Designing a minibinder against BetI

The target is the transcriptional regulator BetI from Tsukamurella paurometabola: MRSVAAEAGVSLRLVQYYFTSKQQLLVGALRRLEEQSNERWRARLTRIGADPTPWQVLTAFIEEALPTDPPSRNFYRVSSAFSGLASTDPALAAEPLAGGVGRLRAAVAAAFDDASRAGELAAGADPGLEADTLVALCNGLSTSVIIGHHTPERAVEIASYHLDRLFRKR

The starting binder: HLTPEEKLEKKAFRIWAKKHSTSKVKHQLNRDKTLLEVFKILAEAGFEKEKVEKIIKNLKLHIEVAKEVLKERQ

In silico complex, binder last:
């Protein structure tokens, strides 16, 4: 008959092994979903043409960021759950993917910087703050779509309305 | 239903749960429920199917055990 102390030692190591395995698989899955989201975004831009404007890049971001189809819905659901888990788990919070959409945020910031350098943003617009604002708006709209308060089409309309106001009128 | 490996893991997790506070077991239960929903999404997407299905079964076992231990403490 094994001792209680020996059984406790085995159980702790076995449980810790499964926790680590689940964390590694979750992080790998989230990284792949982010890569697939980036690939879908790039495909949208390729269909536009060889030299998309900052406006076109940001519009493509809105369409990818909102949960308008099963792949984007799955990405939002997994990313949102990861953020919730990371809020109470330092090991998950330490992962570079804790922000959920980090790579898309960098590309959004780059597009706003490009628009600013091209003189395309409205007077007084701060490209860094506008990038953070657009990402936050899309996160909030994504929640609204998932819980049924907005249709995907309405969410795209709201985000596009906001984006239109940031650019200088023709 | 359970393989010998799964029976061992279920026993190991029960030992772990009995050694920890109600608060910690509840926290792990809530975490495992969230993870279960995530891994179900990954299964639907076809990501690493065999590994994901094994994790789903493991999570269901952990959730069952955590609920049993918490009920015993009422």

Every structure and every change in binding described here is a computed prediction rather than a measurement.

Round 1 makes the binder swaps T34->I/F47->Y. T34, in helix 2, rests on target L85, and F47, in a loop, lies against target L25, A29 and R32. Would dropping this variant mean missing a better binder?

Prediction: Yes, keep it; it is expected to bind better and becomes the reference, the design that further swaps build on and are compared with. I34 adds target A81, while Y47 keeps the old contacts and hydrogen-bonds to the backbone of target A29. A more hydrophobic side chain at 34 plausibly suits its nonpolar neighbours, though either swap could be responsible.

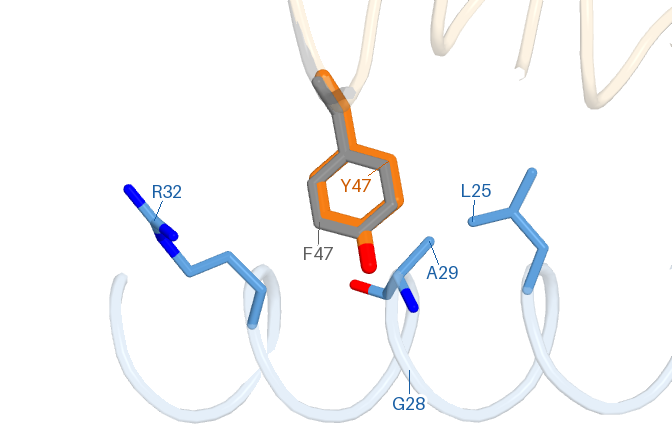
Binder F47->Y, with the old side chain in gray, the new one in orange, and target L25, G28, A29 and R32 in blue. In every panel, a dashed line is a polar contact in that particular model; the text counts only contacts that most of the models share.

Round 2 tries L35->Y/A45->M/N58->Y. In binder helix 2, L35 touches target L85 and A45 grazes target N74; in helix 3, N58 meets target Y18. Would this be a step backward?

Prediction: No, a step forward, and all three swaps enter the reference. Y35 spans target K22, L26 and L85, M45 reaches target L33 and N74, and Y58 stays on target Y18. The larger helix 2 side chains probably fill space that was empty.

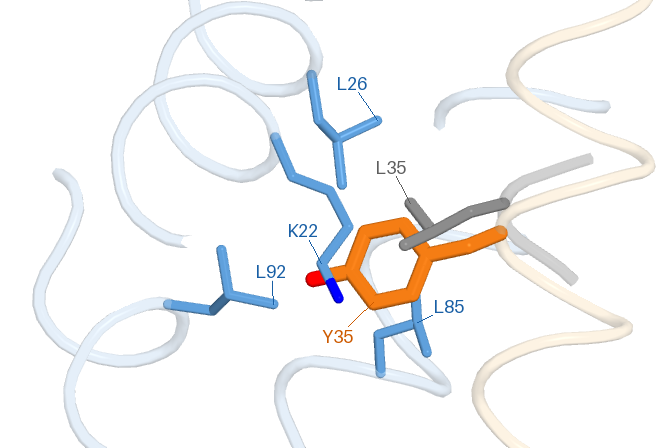
Binder L35->Y beside target K22, L26, L85 and L92.

Round 3 brings K19->Y/H62->E. Binder K19, in helix 1, has no lasting partner, and H62, in helix 3, leans on target Y18. Does this variant improve binding?

Prediction: No; modelled binding is neither better nor worse, and the reference stands. Y19 finds target V4 and E62 still meets target Y18, so the extra contact seems to add little.

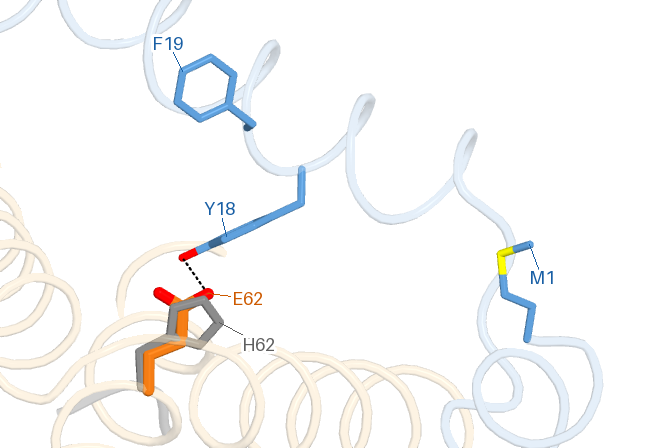
Binder H62->E near target M1, Y18 and F19.

Round 4 tests E9->M/Y58->E. Binder E9, in helix 1, only brushes target V15 and Y18, while Y58 sits against that same tyrosine. Is binding tightened or loosened?

Prediction: Tightened, by the look of the model, and this becomes the reference. M9 settles on target L14 and Y18, and E58 keeps its predecessor's contact. Binder A12, F13 and I15 gain contacts with target L14, Y18 and S11, respectively. Helix 1 may now sit more snugly, but the effects of the two swaps cannot be separated.

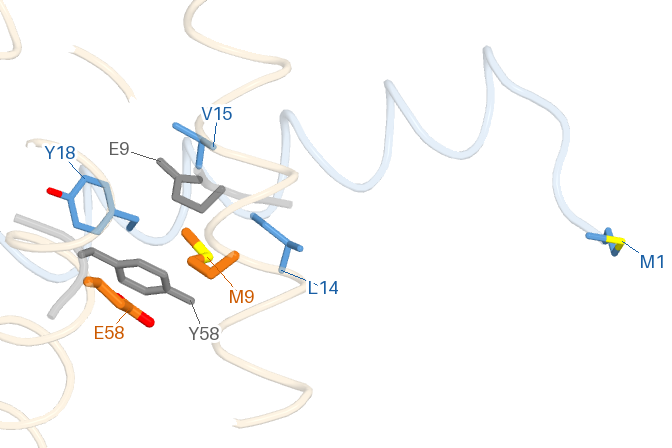
Binder E9->M/Y58->E with target M1, L14, V15 and Y18.

Round 5 makes I15->Y/L42->H/M45->G. Binder I15, in helix 1, covers target A8 and S11; in helix 2, L42 meets target A29 and M45 meets target L33 and N74. Would discarding this variant cost us a better binder?

Prediction: No, drop it; computed binding declines. Y15 and H42 keep the old partners, but G45 holds none, and binder Y47 loses its hydrogen bond. Replacing methionine with helix-weakening glycine is a plausible cause, as is the more polar histidine.

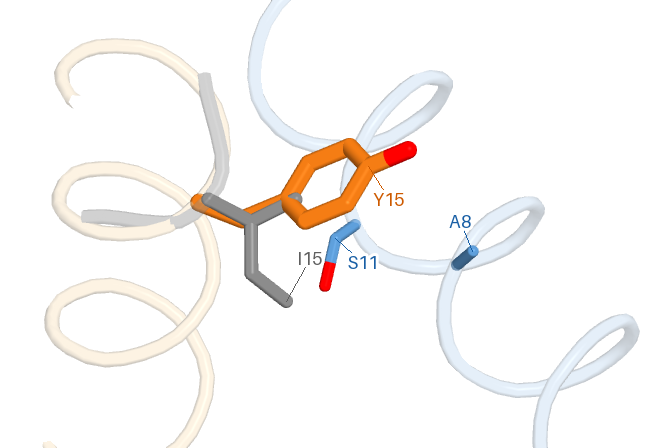
Binder I15->Y against target A8 and S11.

Round 6 tries F39->A/L42->A in binder helix 2, where F39 lies on target K22 and L25, and L42 on target A29. Would this set the binder back?

Prediction: No, it is more like standing still, and the reference is unchanged. A39 touches target L26, and A42 skims target L26 and A29. Binder V38, I41 and M45 pick up new contacts, which may offset those lost.

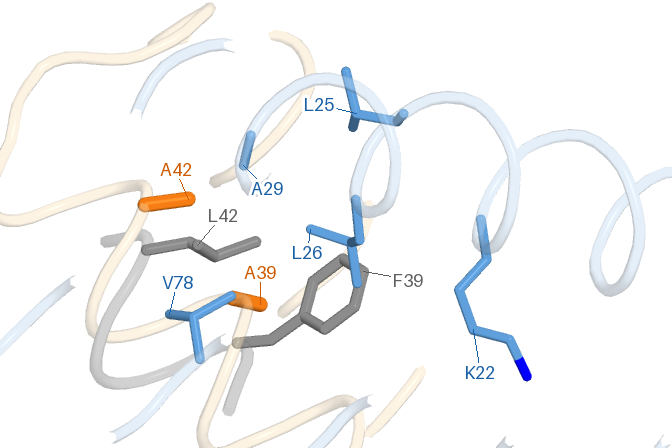
Binder F39->A/L42->A with target K22, L25, L26, A29 and V78.

Round 7 brings H27->S/F39->W, also in helix 2. Binder H27 grazes target T88, and F39 contacts target K22 and L25. Does the variant represent an improvement?

Prediction: No, a large regression. S27 has no stable contact, and W39 adds target L26. Binder R31 loses its bonds to target D89 and the L85 backbone, and binder D32 its hydrogen bond to target Y18. The bulky tryptophan may push the helix out of position, although the serine could contribute.

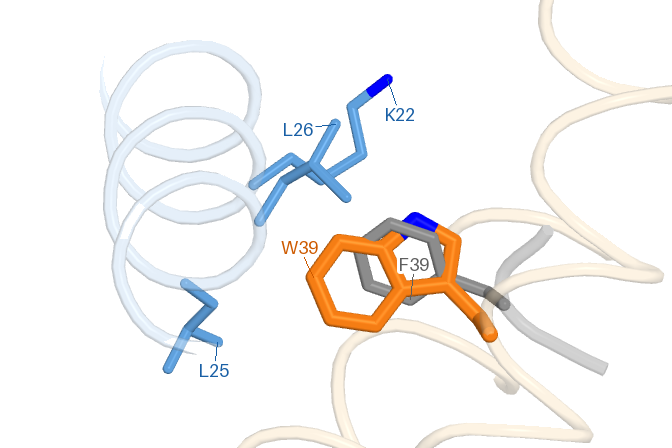
Binder F39->W beside target K22, L25 and L26.

Round 8 tests M9->Q/H27->Y/R31->Q. Binder M9 rests on target L14 and Y18, and H27 just reaches target T88. R31, in helix 2, lies along target L85, hydrogen-bonds to its backbone and to target T88, and forms a salt bridge with target D89. Does binding tighten or loosen?

Prediction: Seemingly neither, so the reference stays. Q9 makes only faint contact, and Q31 keeps just the interactions with target L85. Y27 hydrogen-bonds to target T88, perhaps making up the difference.

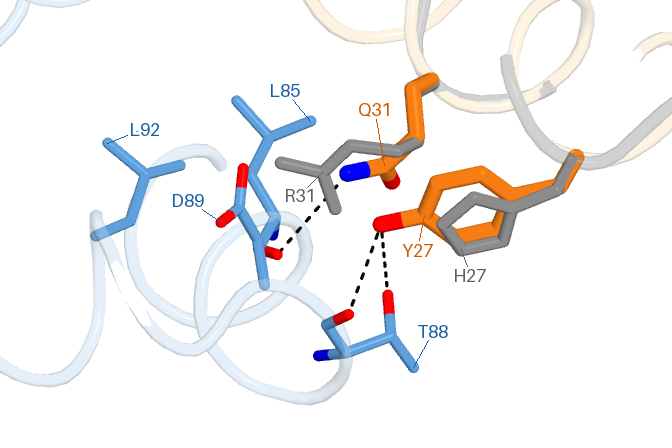
Binder H27->Y/R31->Q near target L85, T88, D89 and L92.

Round 9 makes Y35->D/V38->A/Y47->D. Binder Y35 touches target K22, L26 and L85, and its helix neighbour V38 touches target V78 and A81. Y47 covers target L25, G28, A29 and R32. Would leaving this variant out mean missing a better binder?

Prediction: No, drop it; binding is expected to weaken. D35 and D47 form salt bridges with target K22 and R32, respectively, but give up their other partners, and A38 hardly reaches the target. Charge pairing apparently cannot replace so much nonpolar contact.

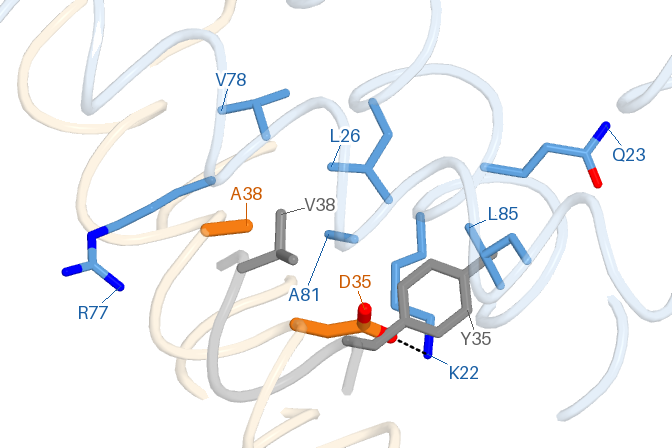
Binder Y35->D/V38->A with target K22, L26, V78, A81 and L85.

Round 10 tries D32->Y/I41->Q in binder helix 2. D32 hydrogen-bonds to target Y18 and pairs with the charge of target K22, while I41 lies against target N74 and R77. Would this be a step backward?

Prediction: Yes, modelled binding worsens sharply. Y32 loses both polar links and merely brushes target V15 and F19, and Q41 retains only target R77. Helix 1 also sheds contacts. The aspartate may help position the binder, though the loss of isoleucine may matter too.

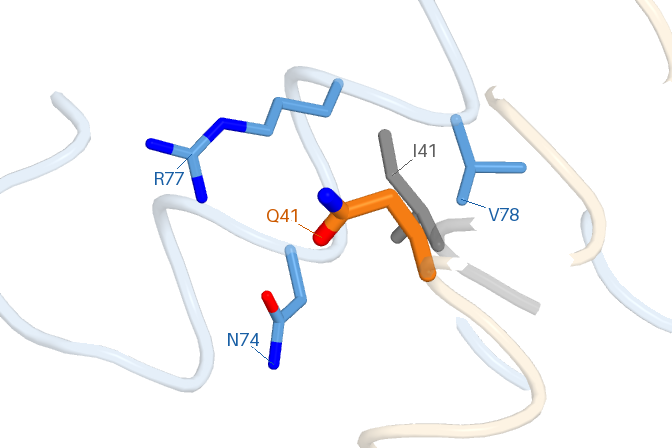
Binder I41->Q beside target N74, R77 and V78.

Round 11 brings Y47->F/E58->F. Binder Y47 hydrogen-bonds to the backbone of target A29 and covers the surrounding patch, and E58 contacts target Y18. Is this an improvement in binding?

Prediction: No; computed binding is about level, and the reference holds. Both phenylalanines keep the old packing partners. The hydrogen bond at 47 disappears, suggesting that the ring matters more than the hydroxyl, though a new bond from binder H62 to target Y18 could compensate.

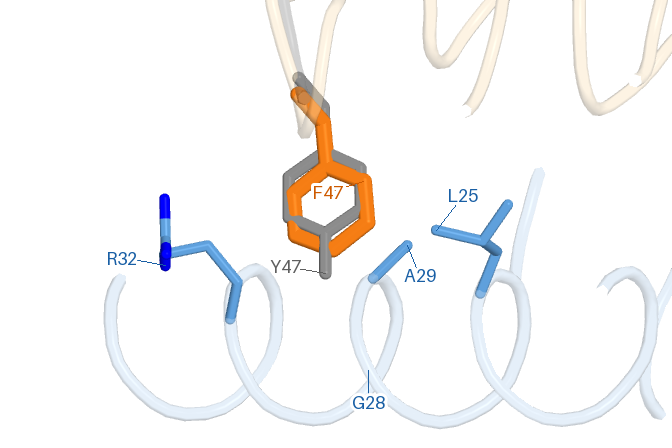
Binder Y47->F against target L25, G28, A29 and R32.

Round 12 tests L8->R/F39->E. Binder L8, in helix 1, touches target L14, and F39 sits on target K22 and L25. With these swaps, is binding tighter or looser?

Prediction: Neither, it seems, and the reference remains. R8 has no regular partner, and E39 only skims target K22 and L25. Both original side chains therefore look dispensable.

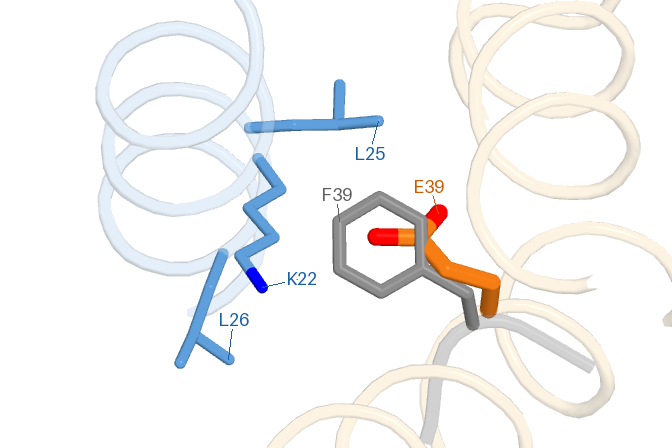
Binder F39->E near target K22, L25 and L26.

Round 13 makes M9->L/Y35->W/I55->Y. Binder M9 contacts target L14 and Y18, Y35 contacts target K22, L26 and L85, and I55, in helix 3, also meets target K22. If this variant leaves the panel, does a better binder go with it?

Prediction: No, let it go; predicted binding declines. W35 adds target Q23 and Y55 adds target S21 and L25, but L9 misses target Y18, and binder D32 loses its salt bridge to target K22. Two larger rings around that lysine may disturb the pairing.

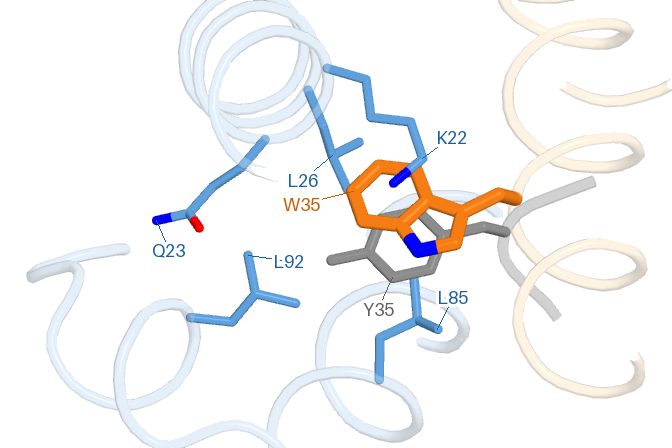
Binder Y35->W with target K22, Q23, L26, L85 and L92.

Round 14 tries R31->S/L59->A. Binder R31 bonds with target L85, T88 and D89, and L59, in helix 3, rests on target Y18 and K22. Would the binder lose ground?

Prediction: No, it roughly holds its place, and the reference is kept. S31 and A59 make only glancing contacts. The arginine's elaborate network thus appears to bring little net benefit, as is common for polar bonds that compete with water.

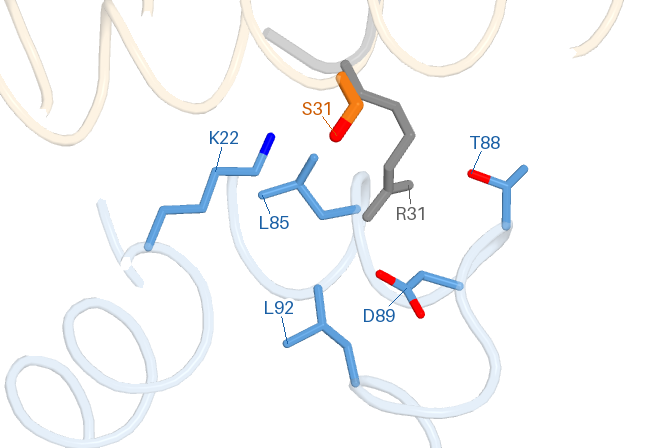
Binder R31->S near target K22, L85, T88 and D89.

Round 15 brings A12->Y/F39->V/L42->W. Binder A12, in helix 1, nestles against target S11 and L14; F39 meets target K22 and L25, and L42 meets target A29. Does this variant bind any better?

Prediction: No, the model shows a severe regression. Y12 keeps the same partners, V39 retains target L25, and W42 spreads onto target L25 and R32. Binder L8, I15 and V38 all lose contacts, so the large rings at 12 and 42 may be propping the surfaces apart.

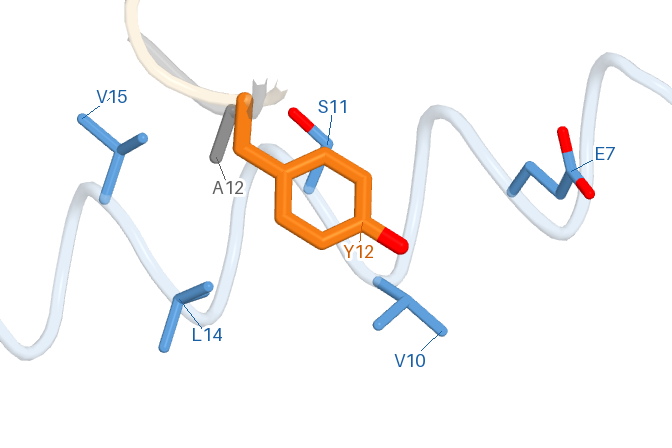
Binder A12->Y beside target E7, S11, L14 and V15.

Round 16 tests M9->F/R31->E/F39->Y. Binder M9 lies on target L14 and Y18, R31 engages target L85, T88 and D89, and F39 touches target K22 and L25. Is binding tightened or loosened?

Prediction: Seemingly neither, leaving the reference in place. F9 keeps only target L14, and Y39 adds a hydrogen bond to the backbone of target K22. E31 stays on target L85, close to the like charge of target D89. That this is tolerated again suggests the salt bridge matters little.

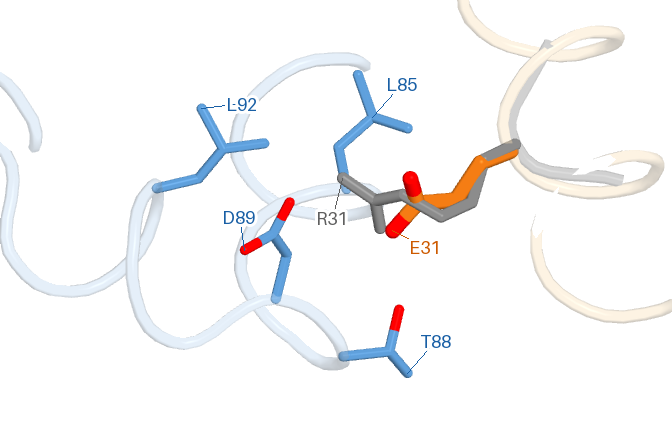
Binder R31->E with target L85, T88, D89 and L92.

Round 17 makes F13->Y/F39->P/V52->F. Binder F13, in helix 1, contacts target V15 and Y18, F39 contacts target K22 and L25, and V52, in helix 3, grazes target L25. Would dropping it mean missing a better binder?

Prediction: No, drop it; expected binding falls steeply. The binder cannot be placed reliably on the target, so contacts offer no explanation. Proline may disrupt helix 2, but the other swaps cannot be cleared.

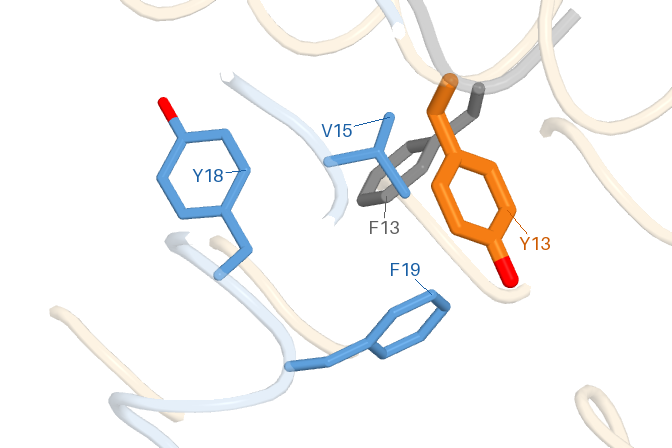
Binder F13->Y with target V15, Y18 and F19.

The best design is the reference from round 4, which is predicted to bind far better than the start. It differs from the start by E9->M/T34->I/L35->Y/A45->M/F47->Y/N58->E.

Its sequence: HLTPEEKLMKKAFRIWAKKHSTSKVKHQLNRDKIYLEVFKILAEMGYEKEKVEKIIKELKLHIEVAKEVLKERQ

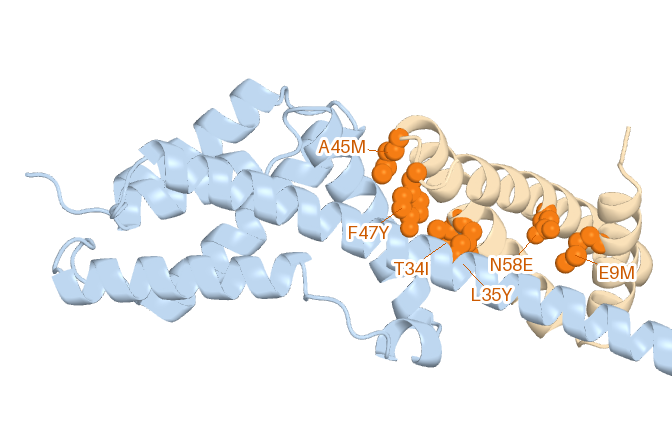
The final complex, with the target in pale blue, the binder in pale orange, and side chains that differ from the start as orange spheres.

What does BetI want from a binder? Since swaps always came in groups, each position's role is an inference. The predictions favor broad nonpolar contact along binder helix 2 and the following loop: isoleucine at 34 and tyrosine at 35 around target L85, valine at 38 on target V78 and A81, methionine at 45 reaching target L33, and an aromatic ring at 47 over target L25, A29 and R32. They also favor keeping binder I41 and D32, the latter bonded to target Y18 and K22. In binder helix 1, the favored design sets M9, a small A12, F13, I15 and W16 against the target stretch from A8 to F19.

The predictions are more forgiving at binder positions 8, 31, 58 and 59, and accept glutamine or phenylalanine at 9 and alanine, glutamate or tyrosine at 39. They disfavor designs that put tryptophan at 35, 39 or 42, a large ring at 12 or 32, aspartates in place of the rings at 35 and 47, or glycine or proline in helix 2.